# Editing a minibinder against a Streptococcus parauberis conserved domain protein

The starting design was an 84-residue minibinder that lay with its first strand paired along a strand of the target, a conserved domain protein from Streptococcus parauberis.

Target sequence: MIKMRKLLISGAALTTSLGLMLISDTQTVVAEGQTPAVVAPGPVTGRQVIVTSNYRKDTTIMDIGIQLGADLQGGSQAKINLLDANKQVINTIDYTLASGQGKMTAWFDMKGYPAGQYSIQVTISDRKGNETVEADPFTYPLN

Starting binder sequence: NEEILPFDNRNYDEKELADGYQTMGATPDGPYAQPIRGNYSEKKLLKIIARLTGIPESRIKILEIKTKKDYQIVYFRKKDESDQ

Here is the predicted structure of the unmutated complex.
């Protein structure tokens, strides 16, 4: 059961393809952390980007949490892509984080897309470059 | 009714929005939904949304603005080629 939303700090979710969560969250899906994921405890550092994704309970909405390491908190641009099974971008959320911000959430309502496999790709850009993370694939509709 | 999906508050954690937490949502065809802390005119909200998303103001159609005590939720979509 993918965990969700104790979005106290943002990042409602955890990703399994890259290191995951931070902050005393263990790899459990308890009330606060996330995760079918292997969770790396500790703060997000450097230019690390942590992306988590989970269906919101009893909905067709894919919740996405994004946490940035300290070196990405100088005013980054986030590009959050929804990819289909052929890796084609079929929707995008663009968002400008303020200086000092290290977290945000986003969501895609999947209602209306064809049945199939999908994934989330997040690129965080600043003056020094880009950091791209792709979360594990998920299926719509949820079985 | 399939063309315009009602947004309910479960699509947002309103406490996080009210505490200045940054979030944004999208559907296959829009609308997008963006909370903004403050109480701004539609003209100013359009500029804010354009800055946050990078979408030119001319390509943004605001559909609804829900006003709460300390913030607004702006529902909008990108204009397609057929919008006048």
């Amino acid at each position: 059961m993918i965990k969700m939303r104790k979005l106290l700090i943002s990042g409602a979710a955890l990703t399994t393809s890259l290191g995951l969560m931070l902050i005393s969250d263990t790899q459990t899906v308890v009330a606060e952390g996330q995760t079918p994921a292997v969770v790396a405890p500790g703060p997000v550092t450097g230019r690390q980007v942590i992306v988590t994704s989970n269906y919101r309970k009893d909905t067709t909405i894919m919740d996405i949490g994004i946490q940035l390491g300290a070196d990405l908190q100088g005013g980054s641009q986030a590009k959050i892509n929804l990819l289909d099974a052929n890796k084609q971008v079929i929707n995008t959320i663009d968002y400008t984080l303020a200086s000092g911000q290290g977290k945000m959430t986003a969501w895609f309502d999947m209602k209306g897309y064809p049945a199939g496999q999908y994934s989330i790709q997040v690129t965080i850009s600043d003056r020094k470059g880009n950091e791209t993370v792709e979360a594990d694939p998920f299926t719509y509709p949820l079985n | 009714n399939e063309e315009i999906l009602p947004f309910d508050n479960r699509n947002y954690d309103e406490k996080e929005l009210a505490d200045g937490y940054q979030t944004m949502g999208a559907t296959p065809d829009g609308p997008y939904a963006q909370p903004i802390r403050g109480n701004y005119s539609e003209k100013k909200l359009l500029k804010i949304i354009a800055r946050l998303t990078g979408i030119p103001e001319s390509r943004i159609k605001i559909l609804e603005i829900k006003t709460k005590k300390d913030y607004q939720i702006v529902y909008f979509r990108k204009k397609d080629e057929s919008d006048q």

Binder residues Q22, M24 and A26 made backbone hydrogen bonds with target T105, W107 and D109, while the M24 and A26 side chains covered a hydrophobic patch formed by target I93, Y95 and F108. Nearby, binder F7 and N11 rested on target W107, binder P28 met target G112 and Y113, and binder L52 lay against target Y95.

All structures and outcomes here were computed predictions, with no experimental check.

## Trial 1: M24Q+T27P

Introduced into this binder, M24Q+T27P was a predicted setback for binding. In the first strand, M24 had covered target I93 and Y95, and the T27 backbone had hydrogen-bonded to target N91. The variant had no reliable pose. A polar amide on the hydrophobic patch or a proline disturbing the strand could each have been responsible.

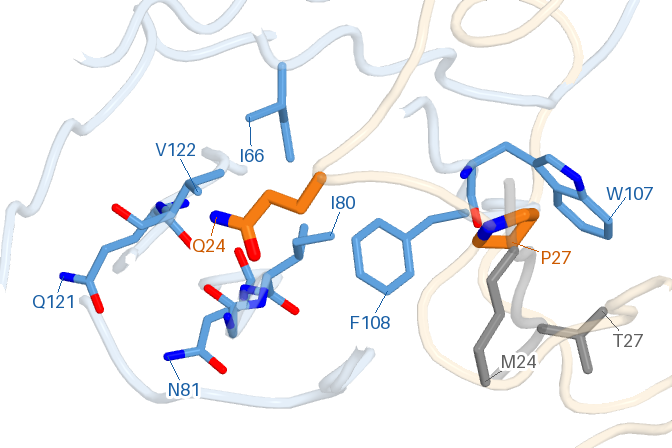
M24Q+T27P laid onto the earlier pose, with old side chains gray, new ones orange and target residues, including W107 and F108, blue. The close-ups each come from a single predicted structure, whose polar contacts are dashed; the description keeps to bonds found in a majority of the models.

## Trial 2: Y21L+Y32S

The computed effect of Y21L+Y32S on binding was detrimental. Binder loop residue Y21 had rested on target K103 and T105, while Y32, in the second strand, had only grazed target N91 and T92. The variant could not be placed with confidence, and the loss of either ring may have mattered.

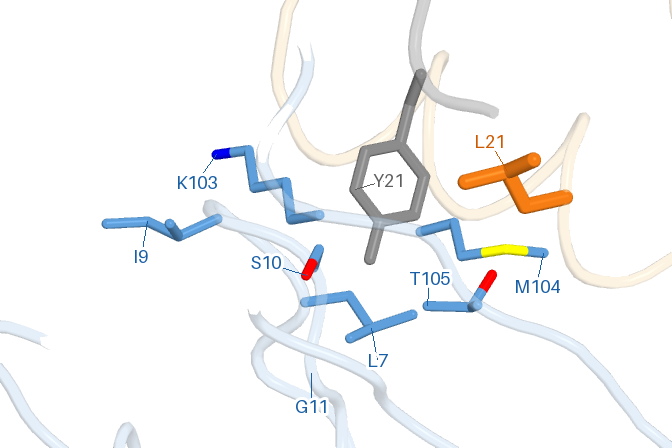
Y21L laid onto the earlier pose, with target residues including K103, M104 and T105.

## Trial 3: D8I

With D8I in place, predicted binding rose sharply. Neither side chain at this binder loop position held a steady target contact. The pose shifted, and binder T23 and M24 lost hydrogen bonds to the backbone of target T105, so the contacts did not explain the gain. Trading a charge for a hydrophobic group may have changed how the loop settled. D8I was carried forward.

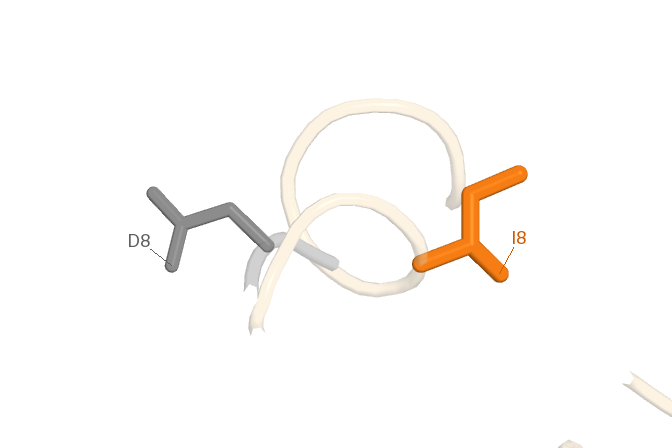
D8I, with the old binder laid onto the new pose and no target residue near enough to draw.

## Trial 4: M24I

Next to the best design so far, the M24I variant was predicted to bind far worse. M24 had reached from the first strand to target I93 and Y95, and no dependable pose remained after the edit. Isoleucine is also hydrophobic, but it branches near the backbone and may have fitted poorly among the neighbors it had in this design.

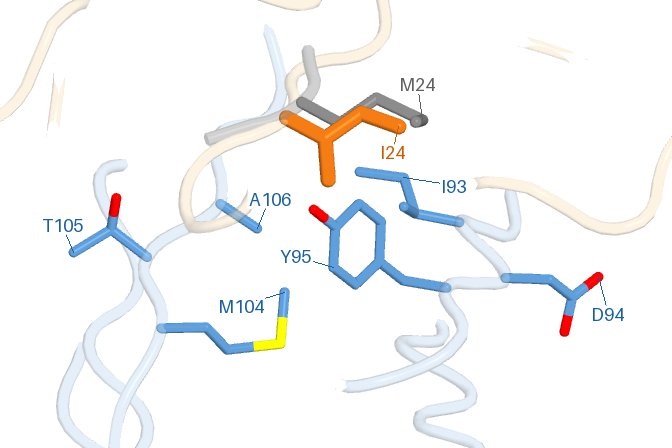
M24I among target residues including I93, Y95 and M104.

## Trial 5: F7K

Introduced into this binder, F7K was a large setback for modelled binding. The F7 ring had extended from a binder loop onto target W107, and with lysine the binder's placement became uncertain. This version of the interface seemed to depend on that aromatic contact.

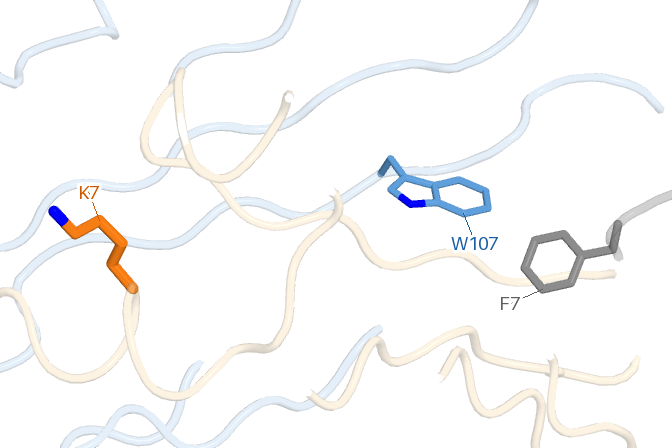
F7K laid onto the earlier pose beside target W107.

## Trial 6: F7Y+K15E+G25A

The predicted effect of F7Y+K15E+G25A on binding was strongly detrimental. Binder F7 had lain on target W107, loop residue K15 had no lasting contact, and G25 in the first strand had brushed target I93 and W107. No trustworthy pose emerged. The added hydroxyl or methyl may have crowded the interface, although the charge reversal could not be excluded.

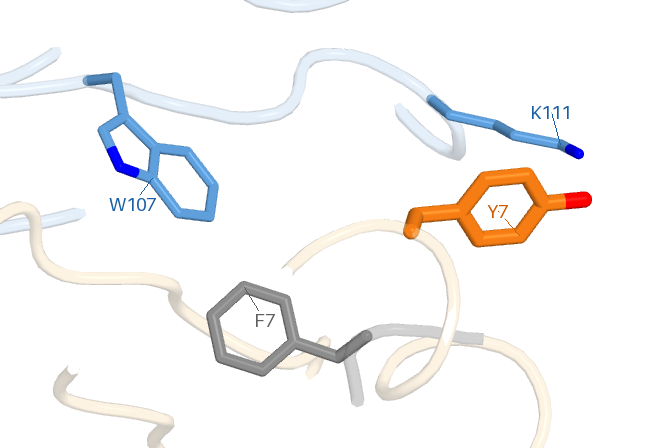
F7Y laid onto the earlier pose near target W107 and K111.

## Trial 7: L52N

With L52N in place, expected binding fell steeply. L52, in the binder's first helix, had leaned on target Y95 while its backbone hydrogen-bonded to target T96. The variant lacked a well-defined pose, suggesting that the design at this stage relied on leucine's nonpolar surface against the ring.

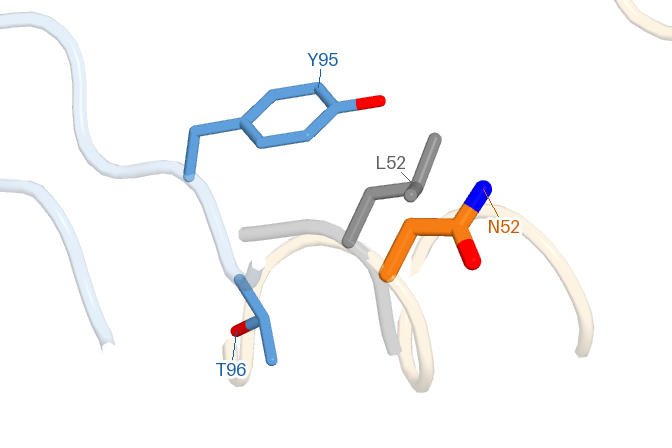
L52N laid onto the earlier pose beside target Y95 and T96.

## Trial 8: M24I+P28R

Next to the best design so far, the M24I+P28R variant was computed to bind worse. In a shifted pose, binder I24 still met target I93 but missed target Y95. Binder R28 kept proline's loop contacts with target G112 and Y113 and added a hydrogen bond to that glycine's backbone. The loss was smaller than with M24I alone, suggesting that arginine partly compensated.

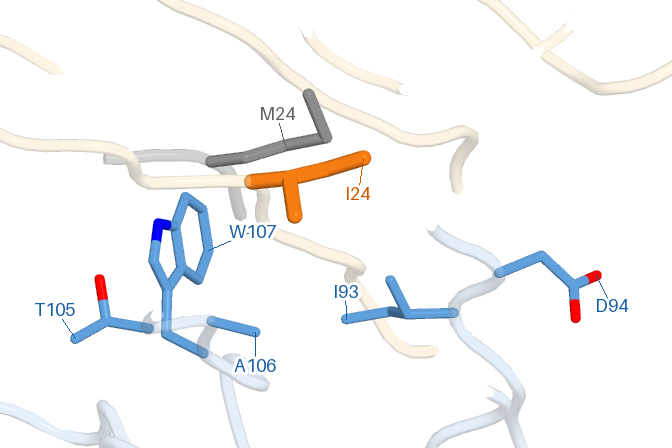
M24I, with the old binder laid onto the new pose, near target I93, T105 and W107.

## Trial 9: F7N+Q22P

Introduced together, F7N+Q22P was a setback for predicted binding. Binder N7 gave up target W107 and only skimmed target K111. In the first strand, P22 settled against target Y95 and M104 but lacked Q22's backbone hydrogen bonds to target T105, consistent with proline having no backbone NH. The pose moved, bringing binder T27 against target D109, but the new packing apparently did not cover the losses.

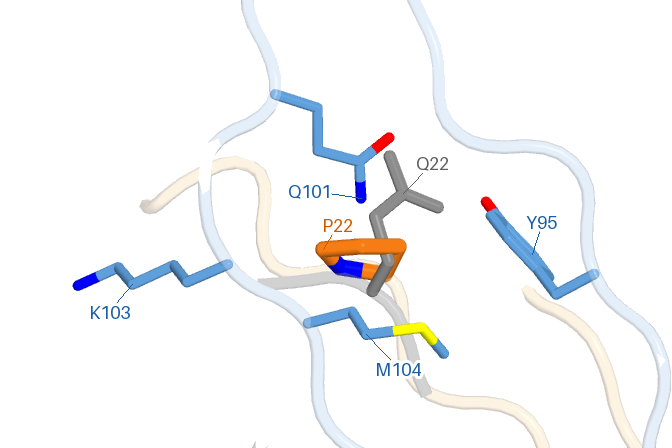
Q22P with target Y95, Q101, K103 and M104.

## Trial 10: F7N+T23S+L52R

The modelled effect of F7N+T23S+L52R on binding was severely detrimental. Binder F7 and L52 had covered target W107 and Y95, respectively, while strand residue T23 made only glancing contact around target T105. The variant could not be reliably positioned. Making both hydrophobic contacts polar was a plausible cause, though no edit was isolated.

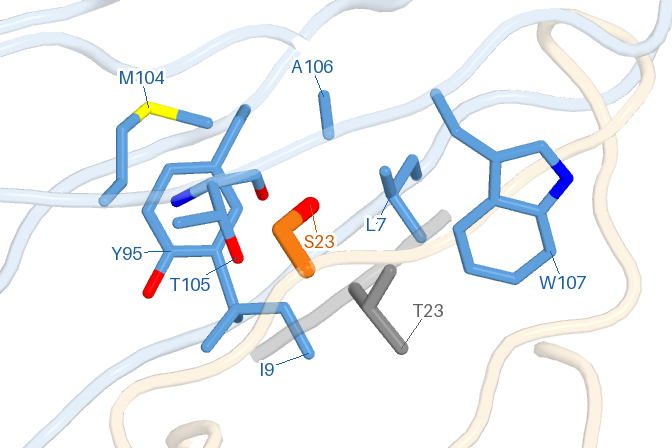
T23S with target residues including T105, A106 and W107.

## Trial 11: Y12E+E16Q+T23E

With Y12E+E16Q+T23E in place, computed binding fell a long way. In the binder's loop, Y12 had rested on target W107 and E16 had formed a salt bridge with target R56, while strand residue T23 had grazed the same tryptophan. No clear pose remained. The edits removed a ring and an ion pair and put acids near an aromatic surface, any of which could have hurt.

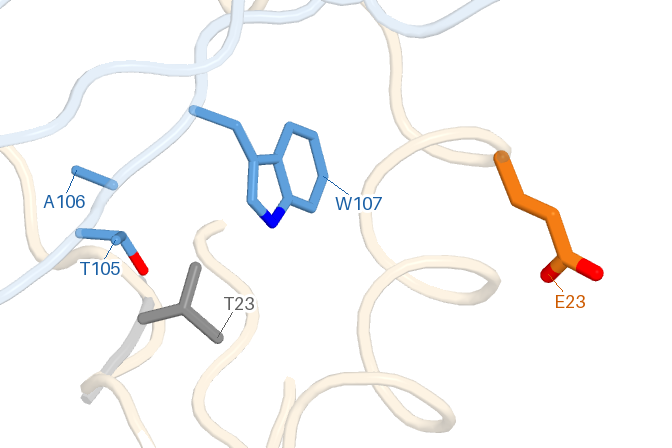
T23E laid onto the earlier pose beside target T105, A106 and W107.

## Trial 12: F7K+P28R+L52N

Next to the best design so far, the F7K+P28R+L52N variant was predicted to bind better. Binder K7 left target W107 and lightly touched target K111. As the pose shifted, binder R10 moved onto that tryptophan and formed a salt bridge with target D63, despite approaching the positive charge of target R56. Binder R28 added a hydrogen bond to the backbone of target G112, and binder N52 retained packing against target Y95 and backbone pairing with target T96.

F7K and L52N had each been very costly alone, so their effects depended on context. R10 may have taken over the role of F7 while R28 steadied the end of the strand. All three edits were carried forward.

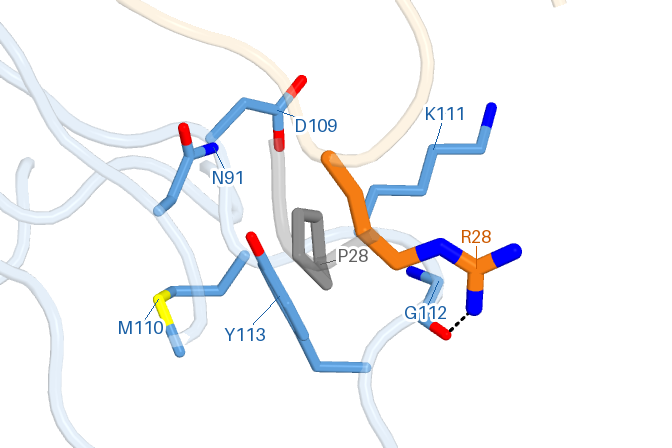
P28R with target residues including N91, G112 and Y113.

## Trial 13: M24F

Introduced into this binder, M24F was a major predicted setback for binding. Like methionine, F24 covered target I93 and Y95 and kept the strand paired with target T105 and W107. Binder N52 even gained a hydrogen bond to target T96. These contacts left the loss unexplained, although a shift in pose hinted that the rigid ring was hard to accommodate.

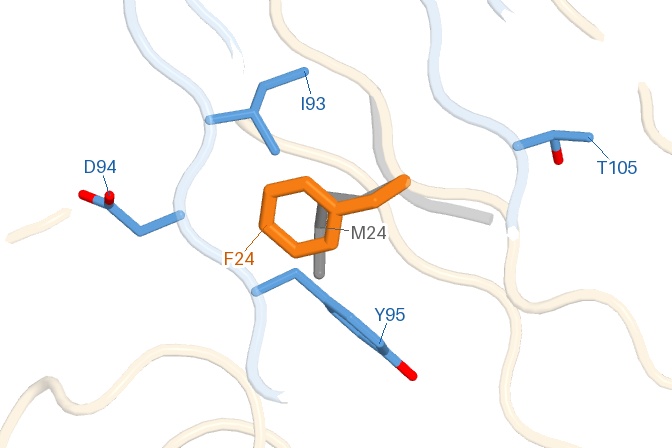
M24F with target I93, D94, Y95 and T105.

## Trial 14: R28F

The expected effect of R28F on binding was strongly detrimental. Binder F28 still lay against target G112 and Y113, but its ring could not hydrogen-bond to the glycine backbone. The pose changed, and binder R10 lost contact with target I61. Arginine's polar end appeared to supply something that bulk alone could not.

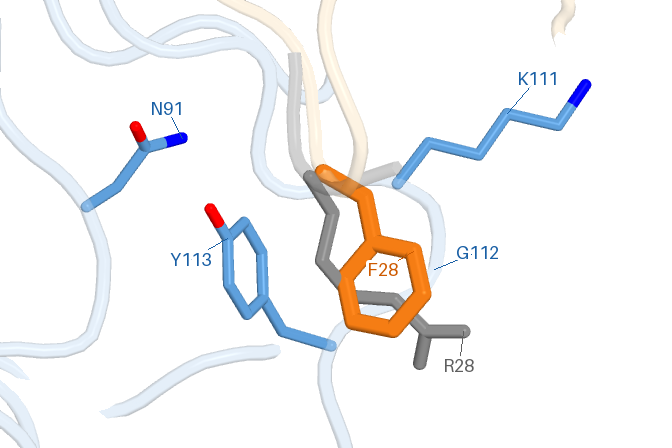
R28F with target N91, K111, G112 and Y113.

## Trial 15: M24I+A33V

With M24I+A33V in place, modelled binding rose. Binder I24 preserved the strand pairing and reached both target I93 and Y95. In the second strand, V33 met target W107 as alanine had, but offered more nonpolar surface. Binder Q22 lost contact with target Q101, and binder T23 lost a hydrogen bond to target T105. Since M24I had hurt earlier, either valine or the edits retained in between may have made it acceptable. Both edits were carried forward.

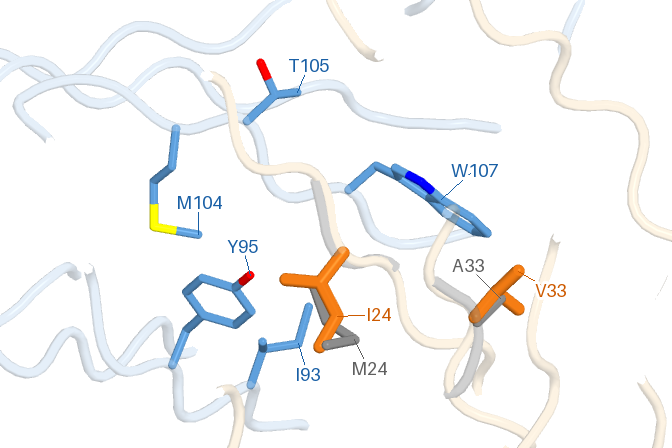
M24I+A33V with target residues including I93, Y95 and W107.

## Trial 16: A18K+T23L

Next to the best design so far, the A18K+T23L variant was predicted to bind about equally well. Binder loop position 18 had no stable target contact before or after. In the first strand, L23 replaced threonine's light touch with packing on target T105 and a backbone hydrogen bond to target W107. Binder Y12, Q22 and T27 also gained packing, but the extra contacts brought no clear benefit, and the edits were not kept.

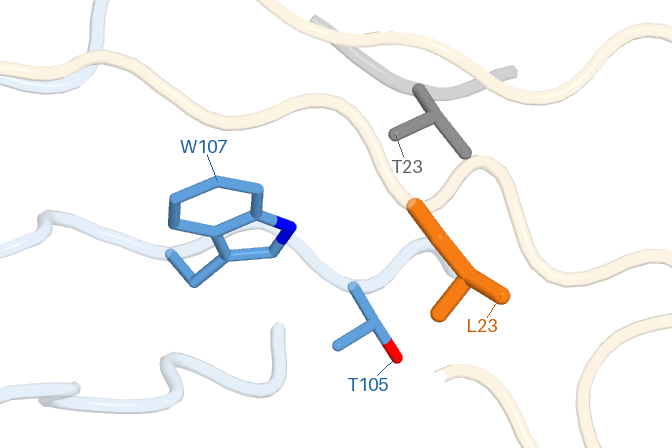
T23L beside target T105 and W107.

## Trial 17: G20S

Introduced into this binder, G20S was a setback for computed binding. Loop residue G20 had brushed target Q101, whereas serine held no steady contact. The shifted pose gained some contacts, including binder Y12 on target W107, but binder R10 left that ring, binder Y21 left target K103, and binder N52 lost its hydrogen bond to target Y95. Glycine may have allowed a turn into the strand that serine disfavored.

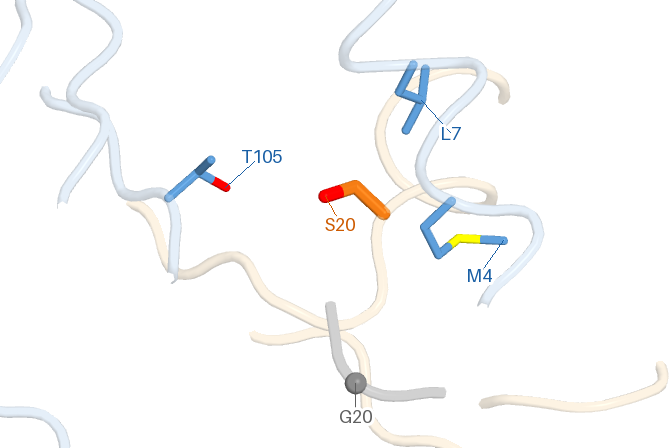
G20S, with the old binder laid onto the new pose, near target M4, L7 and T105.

## Trial 18: Q22Y+I24L

The predicted effect of Q22Y+I24L on binding was highly detrimental. Binder Y22 lost glutamine's packing and hydrogen bond with target Y95. Binder L24 kept the hydrophobic patch and added target M104, but neither strand position still paired with the backbone of target T105. The pose moved, drawing binder R10 away from target R56 and I61. Either edit may have loosened the strand pairing.

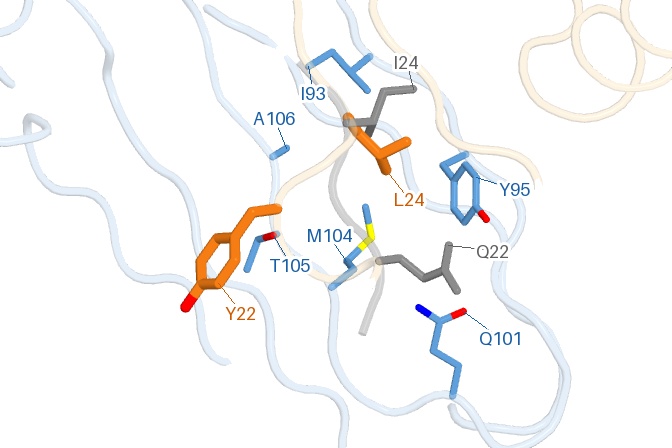
Q22Y+I24L with target residues including I93, Y95, M104 and T105.

## Trial 19: R10K+E16L+R28E

With R10K+E16L+R28E in place, predicted binding fell sharply. All three lay in binder loops. K10 kept the positive charge but lost arginine's salt bridge to target D63 and its packing on target R56, I61 and W107. L16 traded a salt bridge with target R56 for contact with target T105, and E28 stayed against target G112 without the hydrogen bond. Binder P6 replaced I8 on target W107. The lost polar contacts probably mattered, though their shares could not be separated.

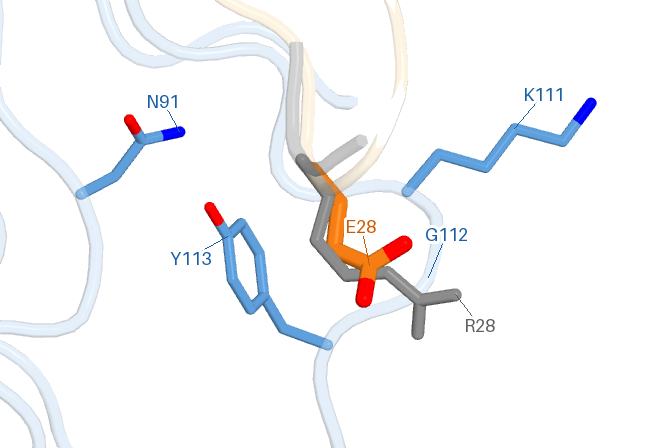
R28E with target N91, K111, G112 and Y113.

## The final design and what the target wanted

The best design overall came from trial 15 and carried F7K+D8I+M24I+P28R+A33V+L52N. It was predicted to bind far better than the starting design, through a confidently modelled interface.

Final binder sequence: NEEILPKINRNYDEKELADGYQTIGATRDGPYVQPIRGNYSEKKLLKIIARNTGIPESRIKILEIKTKKDYQIVYFRKKDESDQ

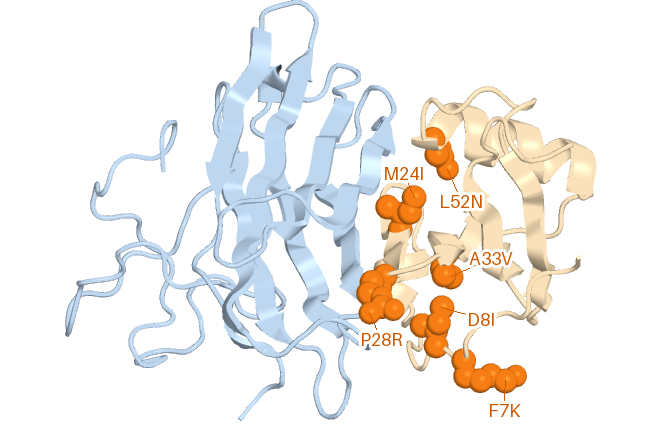
The final complex, with the target pale blue, the binder pale orange and side chains that differ from the start as orange spheres.

The predictions favored a binder strand paired through positions 22, 24 and 26 with target T105, W107 and D109. Its preferred side chains were glutamine at 22 to hydrogen-bond with target Y95, and methionine or, in the final setting, isoleucine at 24 to cover target I93 and Y95. The small A26, never edited, lay on target I93 and F108.

Around that strand, the predictions favored keeping target W107 covered, finally by binder I8, R10 and V33, and meeting target Y95 with the amides of binder Q34 and N52. The best design also paired binder R10 with target D63, binder E16 with target R56, and binder R28 with the backbone of target G112, and it kept binder G20 and Y21 leading into the strand.

The predictions disfavored phenylalanine at binder positions 24 and 28, serine at 20, and combinations that put proline in the strand or removed the salt bridges. They also argued against judging an edit in just one setting, since F7K, L52N and M24I each lowered predicted binding greatly alone, yet all belonged to the best design.